Our target is pyrimidine/purine nucleoside phosphorylase: MLKHNSYFNGSVQSVGFERHGRRQTVGVIDAGEFHFSTEAPERMTVVAGELAVRFDGSQEWRAYPAGTSFEVAGKSGFDVKAAHPTGYLCEFL

Our starting binder is this nanobody, numbered sequentially along its chain: QLQLVESGGGLVQAGGSMRLSCAASRNGLINAMGWHRQAPGKQRELVAKIDGEDTDYADSVKGRFTISRDNTKNTVYLQMNSLKVEDTAVYYCAAEYGQSGRLYWGQGTQVTVSS

The two are predicted to dock like this:
């Protein structure tokens, strides 16, 4: 069953699903700044647009254009900035 | 880790009112929030859930209970009116958290309705 998620008063929305035993979400981050926290490790792939990302424990922002990915450890997190609505895939590792 | 802290429970006469509060320990990816309850010897049951603008209530509480949410404080409230002895239970706050939507639970607060 597809599961709709909405965060930050609708500014981040996603749909969750499972494929071959692996949970995933596809979502959109509206223009703005948001903090994502993790429980399990995650792999984020930008599928449309670009994100600036700052991992917990770092002061550095890194740009991730469409087609690029980053991984985040479990029990951690990251900040994102989007100048425009940006689509992503999240895989739970 | 997300922590949920309930408050507002206690003893109330039948026909009375009570308001429960539940605060989340931090902002973040909190999706739906809600209240469940468990009476002695029974399974835990959904009482009320709020997901964005959508609310859902157990039939047994419709018209008597109201769920509301203050997103600026990540706090959910349950206003319980016209309380009945059958409403006696431990009330648990629940929240869907993270991109996985894992449920987190509070420790529970006892609500006792006396006749």
């Amino acid at each position: 069953m597809l599961k709709h998620n909405s965060y930050f008063n609708g500014s981040v929305q996603s749909v969750g699903f499972e494929r071959h035993g692996r949970r995933q979400t596809v979502g959109v981050i509206d223009a703005g700044e948001f903090h994502f926290s993790t429980e399990a490790p995650e792999r984020m792939t930008v599928v449309a647009g670009e994100l600036a990302v700052r991992f917990d424990g770092s002061q550095e922002w890194r740009a991730y254009p469409a087609g690029t990915s980053f991984e985040v450890a479990g029990k951690s997190g990251f900040d994102v900035k989007a100048a425009h609505p940006t689509g992503y895939l999240c895989e739970f590792l | 880790q997300l922590q949920l802290v309930e408050s507002g429970g206690g003893l109330v006469q039948a026909g009375g009112s009570m308001r429960l509060s539940c605060a989340a320990s931090r902002n973040g990816l909190i999706n739906a929030m809600g209240w469940h309850r468990q009476a002695p010897g029974k399974q835990r049951e959904l009482v009320a859930k709020i997901d964005g603008e959508d609310t859902d209530y157990a039939d047994s509480v419709k018209g008597r209970f109201t769920i509301s949410r203050d997103n600026t404080k990540n706090t959910v409230y349950l206003q319980m009116n016209s309380l009945k002895v059958e409403d006696t239970a431990v009330y648990y706050c629940a929240a869907e958290y993270g991109q996985s939507g894992r449920l987190y639970w509070g420790q529970g607060t006892q609500v006792t309705v006396s006749s």

All structures and outcomes here are computed rather than measured, so real binding may differ.

## Mutant 1: I30Y+Q99H

We begin with I30Y+Q99H. The binder's Ile30, in CDR1, grazes target Ser6 and Tyr7. Its Gln99, in CDR3, hydrogen-bonds to target Thr25, Glu42 and Tyr88 while nestling against Phe36, Tyr88, Cys90 and Phe92.

The predicted binding verdict is unfavorable, so the start remains our parent sequence, the best design so far. The mutant cannot be placed reliably, but a rigid histidine ring may miss the partners that glutamine reaches.

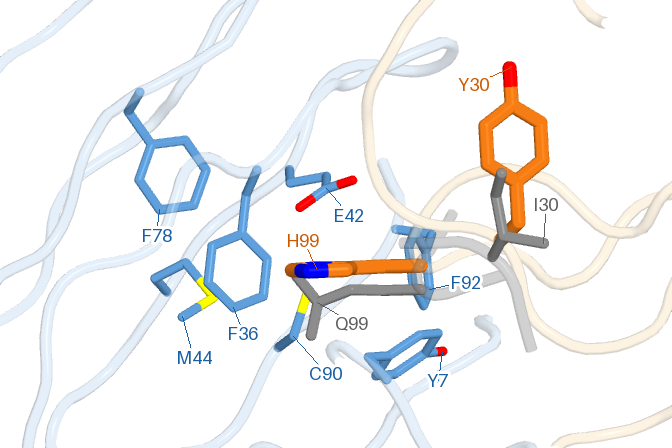
Q99H and I30Y appear with old side chains in gray, new ones in orange, and target residues, including Tyr7, Phe36 and Glu42, in blue. Dashes in these pictures mark polar contacts in a single prediction; the text goes by what most predictions agree on, which may be fewer bonds.

## Mutant 2: R26N+L29V

Both swaps in R26N+L29V fall in CDR1, where Arg26 brushes target Ser37 and Leu29 rests against target Tyr7, Phe8 and Phe36.

Built from the parent sequence, this mutant is predicted to be the weaker binder. Its pose is uncertain, though valine may be too short to fill that aromatic patch.

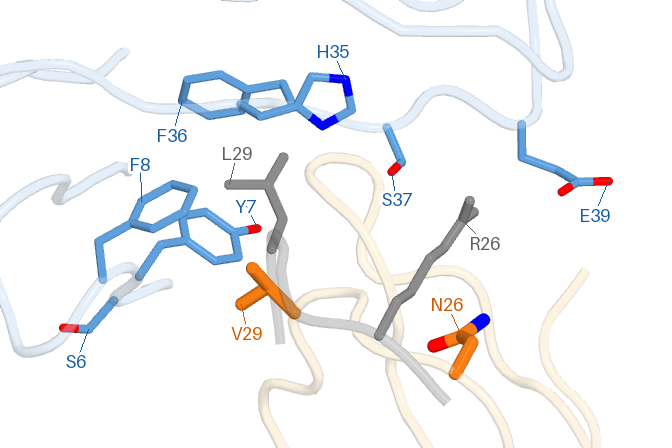
L29V and R26N are shown with target Tyr7, Phe8, Phe36 and Ser37.

## Mutant 3: G28K+S100D

G28K+S100D adds two charges. Gly28 in CDR1 lightly touches target Phe8 and His35, while Ser100 in CDR3 leans on target Phe92 and hydrogen-bonds through its backbone to target Arg23.

This yields a binder expected to grip less firmly than the parent sequence. We get no dependable contacts, but a carboxylate could be costly to bury beside phenylalanine.

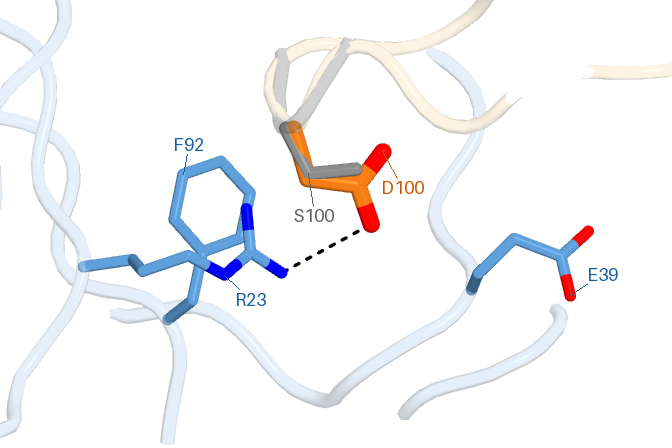
S100D is shown with target Arg23, Glu39 and Phe92.

## Mutant 4: Y97F+G98D

Y97F+G98D changes neighbors in CDR3. Tyr97 hydrogen-bonds to target Ser37, and the backbone of Gly98 to target Tyr7.

We note that the pair weakens predicted affinity, leaving the binding geometry unresolved. Phenylalanine lacks tyrosine's hydroxyl, and aspartate could strain the loop or repel target Glu39.

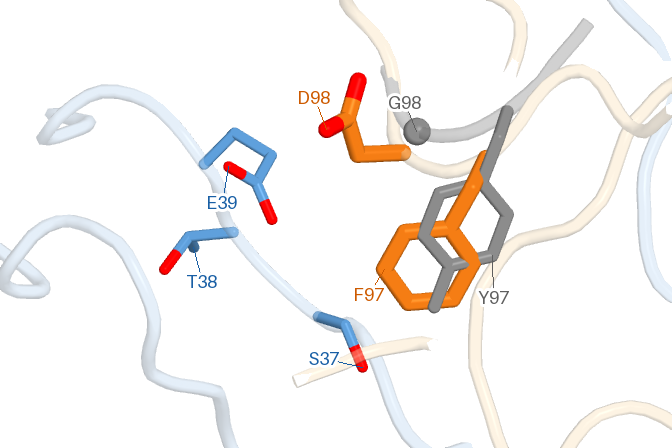
G98D and Y97F are shown with target Ser37, Thr38 and Glu39.

## Mutant 5: N31Y+Y97N

Now consider N31Y+Y97N. Asn31 in CDR1 hydrogen-bonds to target Asn5 and the Ser6 backbone, and lies against Asn5 and Tyr7. Binder Tyr97 has its bond to target Ser37.

The bottom line is poorer predicted binding than the parent sequence. No trustworthy complex emerges; perhaps tyrosine crowds the target strand, or asparagine falls short of Ser37.

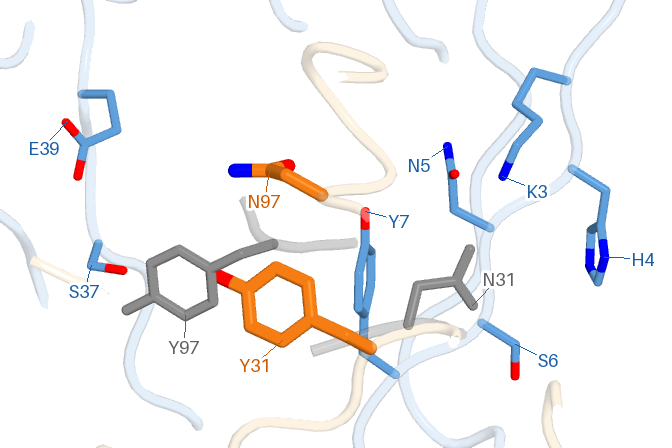
N31Y and Y97N, laid onto the parent sequence's pose, are shown with target Asn5, Tyr7 and Ser37.

## Mutant 6: N31L+Q99K

N31L+Q99K replaces two binder amides: Asn31, beside target Asn5, and Gln99, bonded to target Thr25, Glu42 and Tyr88.

Against the parent sequence, the computed verdict is unfavorable. Lysine might seem a match for Glu42, but its charge would probably sit among aromatic rings. Without a settled pose, that remains an inference.

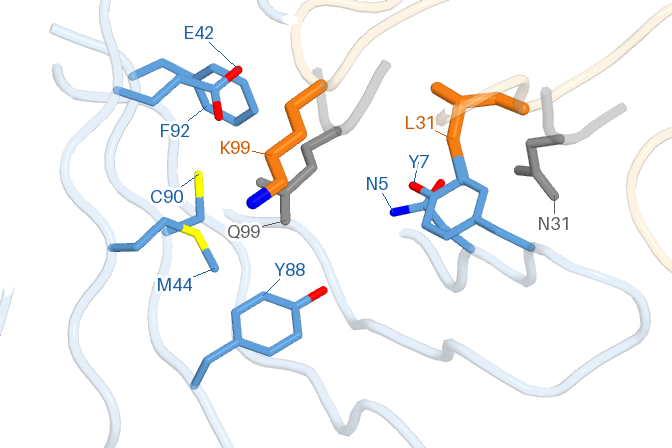
Q99K and N31L are shown with target Asn5, Tyr7, Glu42 and Tyr88.

## Mutant 7: I30T+R102Y

I30T+R102Y takes us to the margins. Binder Ile30 skims target Ser6 and Tyr7, and Arg102 in CDR3 just reaches target Glu39.

Made from the parent sequence, this mutant is modelled as the weaker binder. Its placement is unclear, and such faint original contacts do not explain the loss.

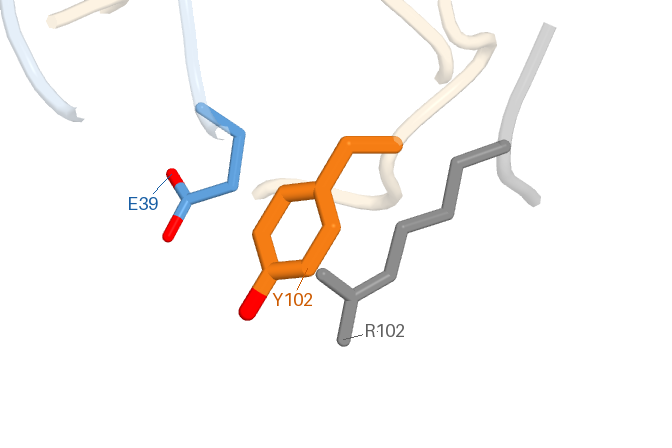
R102Y is shown with target Glu39.

## Mutant 8: R26K+N31D

In R26K+N31D, binder Arg26 has only a glancing contact with target Ser37, whereas binder Asn31 bonds to target Asn5 and Ser6.

The result is expected to hold the target less firmly than the parent sequence. The new contacts are unknown, but aspartate keeps asparagine's bulk while losing its hydrogen-bond donor, plausibly a poor trade against a strand.

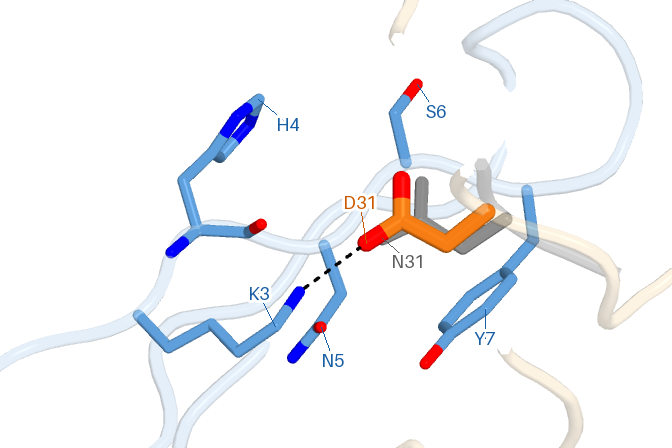
N31D is shown with the target strand from Lys3 to Tyr7.

## Mutant 9: N31G+R102T

N31G+R102T trims two binder residues: Asn31, which meets target Asn5, Ser6 and Tyr7, and Arg102, at the edge of target Glu39.

Note that this greatly improves predicted affinity, and the mutant becomes our parent sequence. Gly31 only grazes target Ser6 and Tyr7, while Thr102 settles against Glu39. Elsewhere, binder Leu29 gains a backbone hydrogen bond to target Ser37, binder Tyr97 now rests on Ser37 and Glu39, and binder Gly98 loses its bond to target Tyr7. Shedding bulk may let the loops seat better, even at the cost of hydrogen bonds, though we cannot credit either swap alone.

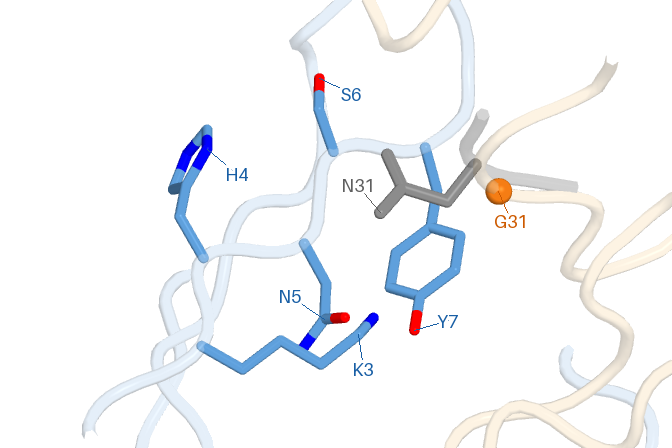
N31G is shown with the target strand from Lys3 to Tyr7.

## Mutant 10: G28R+S100N

With Gly31 and Thr102 carried forward, we try G28R+S100N. Binder Gly28 brushes target Phe8, His35 and Ser37, and binder Ser100 still meets target Arg23 and Phe92.

The bottom line is far poorer predicted binding, with no clear docking arrangement. Both positions may have room only for small residues.

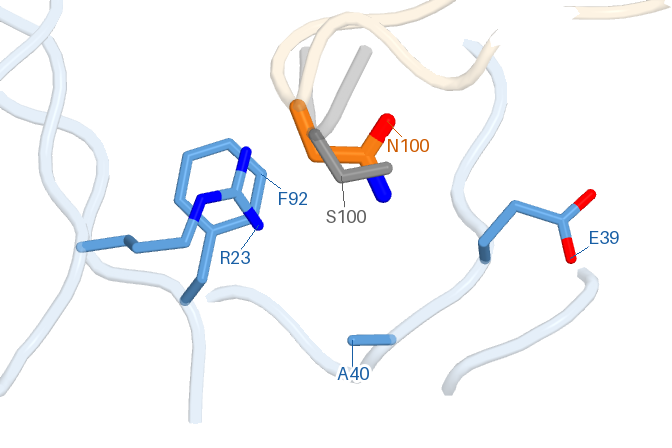
S100N is shown with target Arg23, Glu39, Ala40 and Phe92.

## Mutant 11: Y97D+S100T

Y97D+S100T alters CDR3 where Tyr97 lies against target Ser37 and Glu39, and Ser100 against target Phe92.

Compared with the parent sequence, the predicted verdict is strongly unfavorable. The structure is too uncertain to read, but aspartate could repel Glu39, and branched threonine could crowd Phe92.

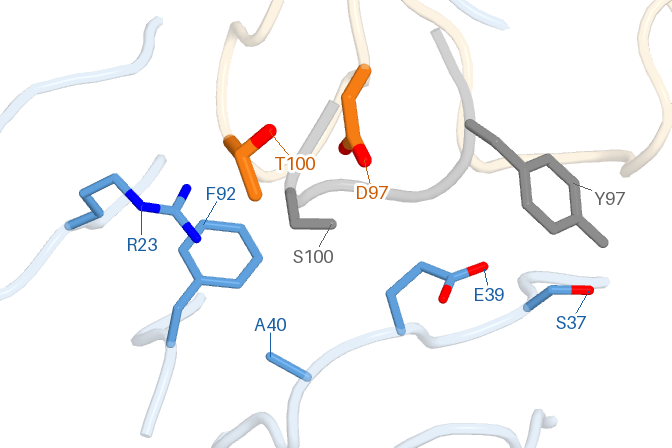
S100T and Y97D are shown with target Arg23, Ser37, Glu39 and Phe92.

## Mutant 12: G31T+Y97F

Next comes G31T+Y97F. Binder Gly31 sits lightly by target Ser6 and Tyr7, and binder Tyr97 covers target Ser37 and Glu39.

Built from the parent sequence, this is computed to be much the weaker binder. Lacking a reliable pose, we can only suspect that bulk at 31 interferes, or that a nonpolar ring at 97 suits its polar neighbors poorly.

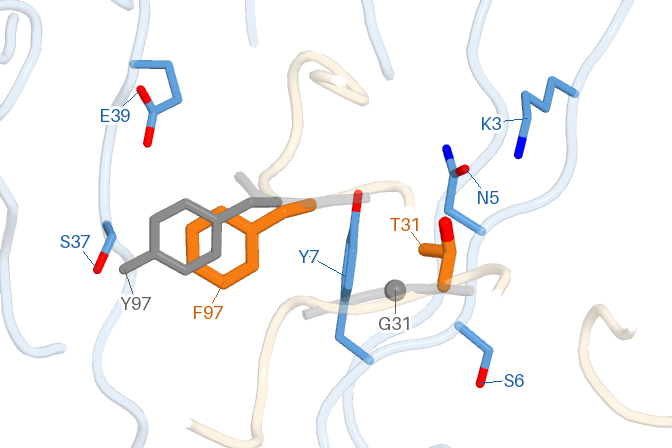
G31T and Y97F are shown with target Ser6, Tyr7, Ser37 and Glu39.

## Mutant 13: L29Y+Q99H

L29Y+Q99H introduces two rings. Binder Leu29 contacts target Tyr7, Phe8 and Phe36, and binder Gln99 shares Phe36 while bonding to target Thr25, Glu42 and Tyr88.

This yields a binder predicted to grip far less firmly than the parent sequence, with no convincing fit. Tyrosine may overfill leucine's place, and histidine may again disrupt glutamine's bonds.

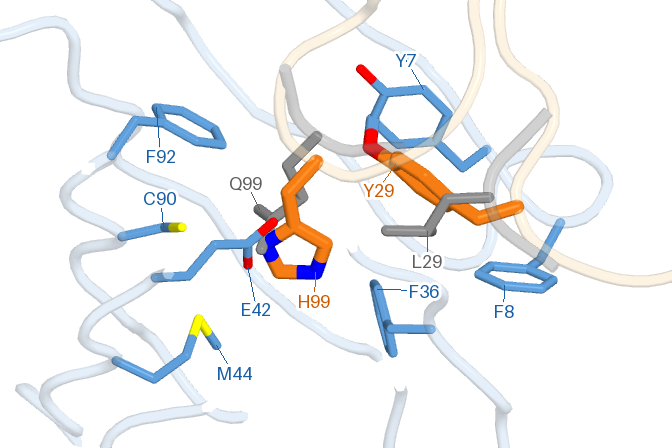
Q99H and L29Y are shown with target Tyr7, Phe8, Phe36 and Glu42.

## Mutant 14: L29G+Q99R

L29G+Q99R revisits the same binder residues, Leu29 on the target's aromatic patch and Gln99 in the pocket around target Glu42.

We note sharply weaker modelled affinity than the parent sequence, and an undetermined pose. Glycine presumably gives up the hydrophobic contact, while arginine may be too long for the pocket.

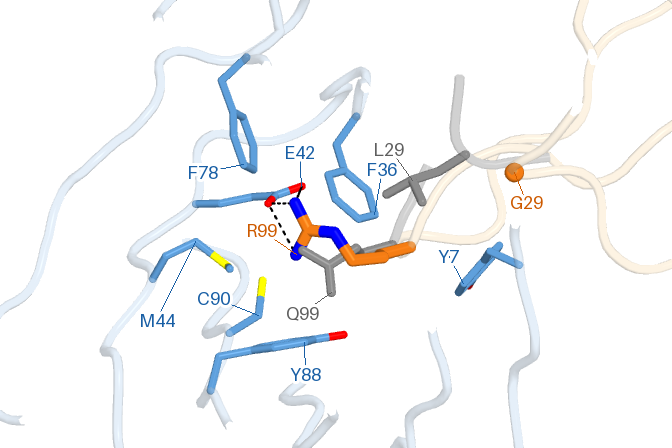
Q99R and L29G are shown with target Tyr7, Phe36, Glu42 and Tyr88.

## Mutant 15: Y97Q+Q99L

Y97Q+Q99L replaces the binder's ring beside target Ser37 and Glu39, and its amide bonded to target Thr25, Glu42 and Tyr88.

The upshot is much poorer expected binding than the parent sequence. We cannot assign new contacts, but leucine's side chain makes no hydrogen bonds, so hydrophobicity alone may not satisfy this pocket.

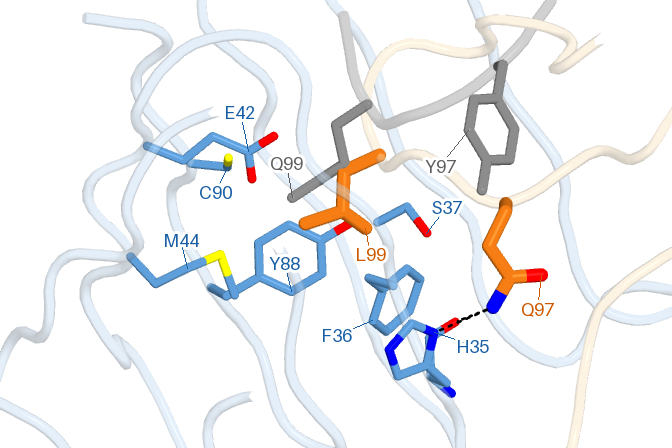
Q99L and Y97Q are shown with target Phe36, Ser37, Glu42 and Tyr88.

## Mutant 16: Q99F+S100Y

Q99F+S100Y puts aromatics in place of binder Gln99 and Ser100, which both lean on target Phe92.

Looking at this pair against the parent sequence, the computed verdict is heavily unfavorable. No pose is well supported; two large rings probably exceed the space, and phenylalanine offers target Glu42 no polar partner.

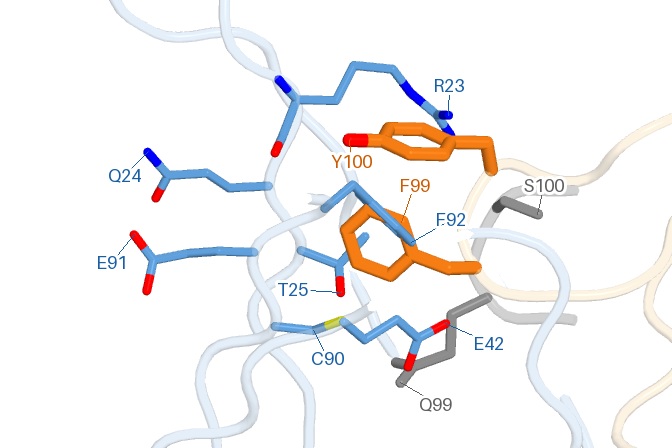
Q99F and S100Y, laid onto the parent sequence's pose, are shown with target Arg23, Thr25, Glu42 and Phe92.

## Mutant 17: D51N+Y97H

D51N+Y97H brings in CDR2, where Asp51 makes faint contact with target His4 and Ser6. Binder Tyr97 rests on target Ser37 and Glu39.

Built from the parent sequence, this mutant is predicted to be by far the stronger binder, and both swaps are kept. Asn51 hydrogen-bonds to the backbone of target His4. His97 stays against Ser37 and Glu39 and hydrogen-bonds to both. Asparagine supplies a donor that aspartate lacks, and histidine offers a compact polar ring, so either or both could explain the gain.

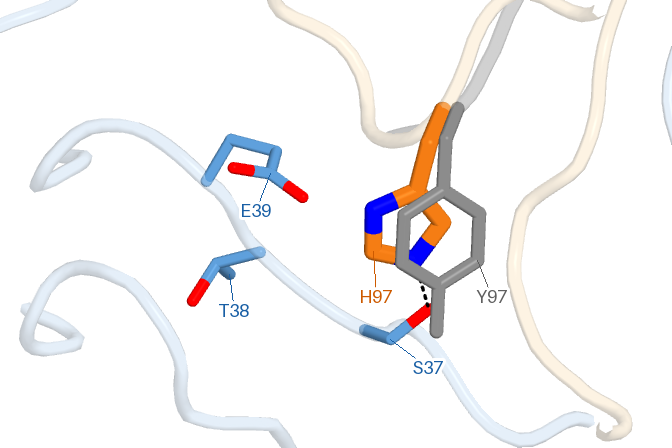
Y97H is shown with target Ser37, Thr38 and Glu39.

## What this target wants

The best design of the series carries N31G+D51N+Y97H+R102T, has a confidently modelled interface, and is predicted to bind far better than the start: QLQLVESGGGLVQAGGSMRLSCAASRNGLIGAMGWHRQAPGKQRELVAKINGEDTDYADSVKGRFTISRDNTKNTVYLQMNSLKVEDTAVYYCAAEHGQSGTLYWGQGTQVTVSS

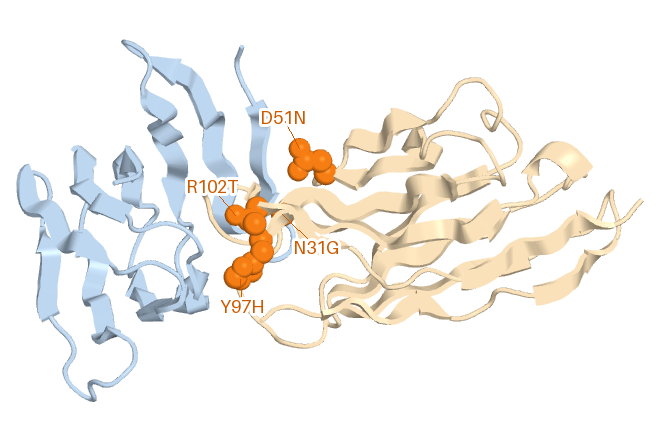
The whole complex shows the target in pale blue and the binder in pale orange, with side chains that differ from the start as orange spheres.

Because the swaps all came in pairs, our preferences for single positions are inferences. The predictions favor two binder anchors: leucine at 29, against target Tyr7, Phe8 and Phe36, and glutamine at 99, bonding to target Glu42 and Tyr88 amid Phe36, Cys90 and Phe92.

Around these, they favor small residues, with glycine at 31 by the target strand and serine at 100 by target Arg23 and Phe92. They also favor polar partners: histidine at 97 for target Ser37 and Glu39, threonine at 102 beside Glu39, and asparagine at 51 for the target's His4 backbone. Binder Tyr104 and Asn71 hydrogen-bond to target Glu39 and Asn9 respectively, and binder Glu96 forms a salt bridge with target Lys3, though none of these is varied here.

On the binder, the predictions argue against resizing Leu29, replacing Gln99, adding bulk at 28, 31 or 100, and putting negative charge at 97, 98 or 100.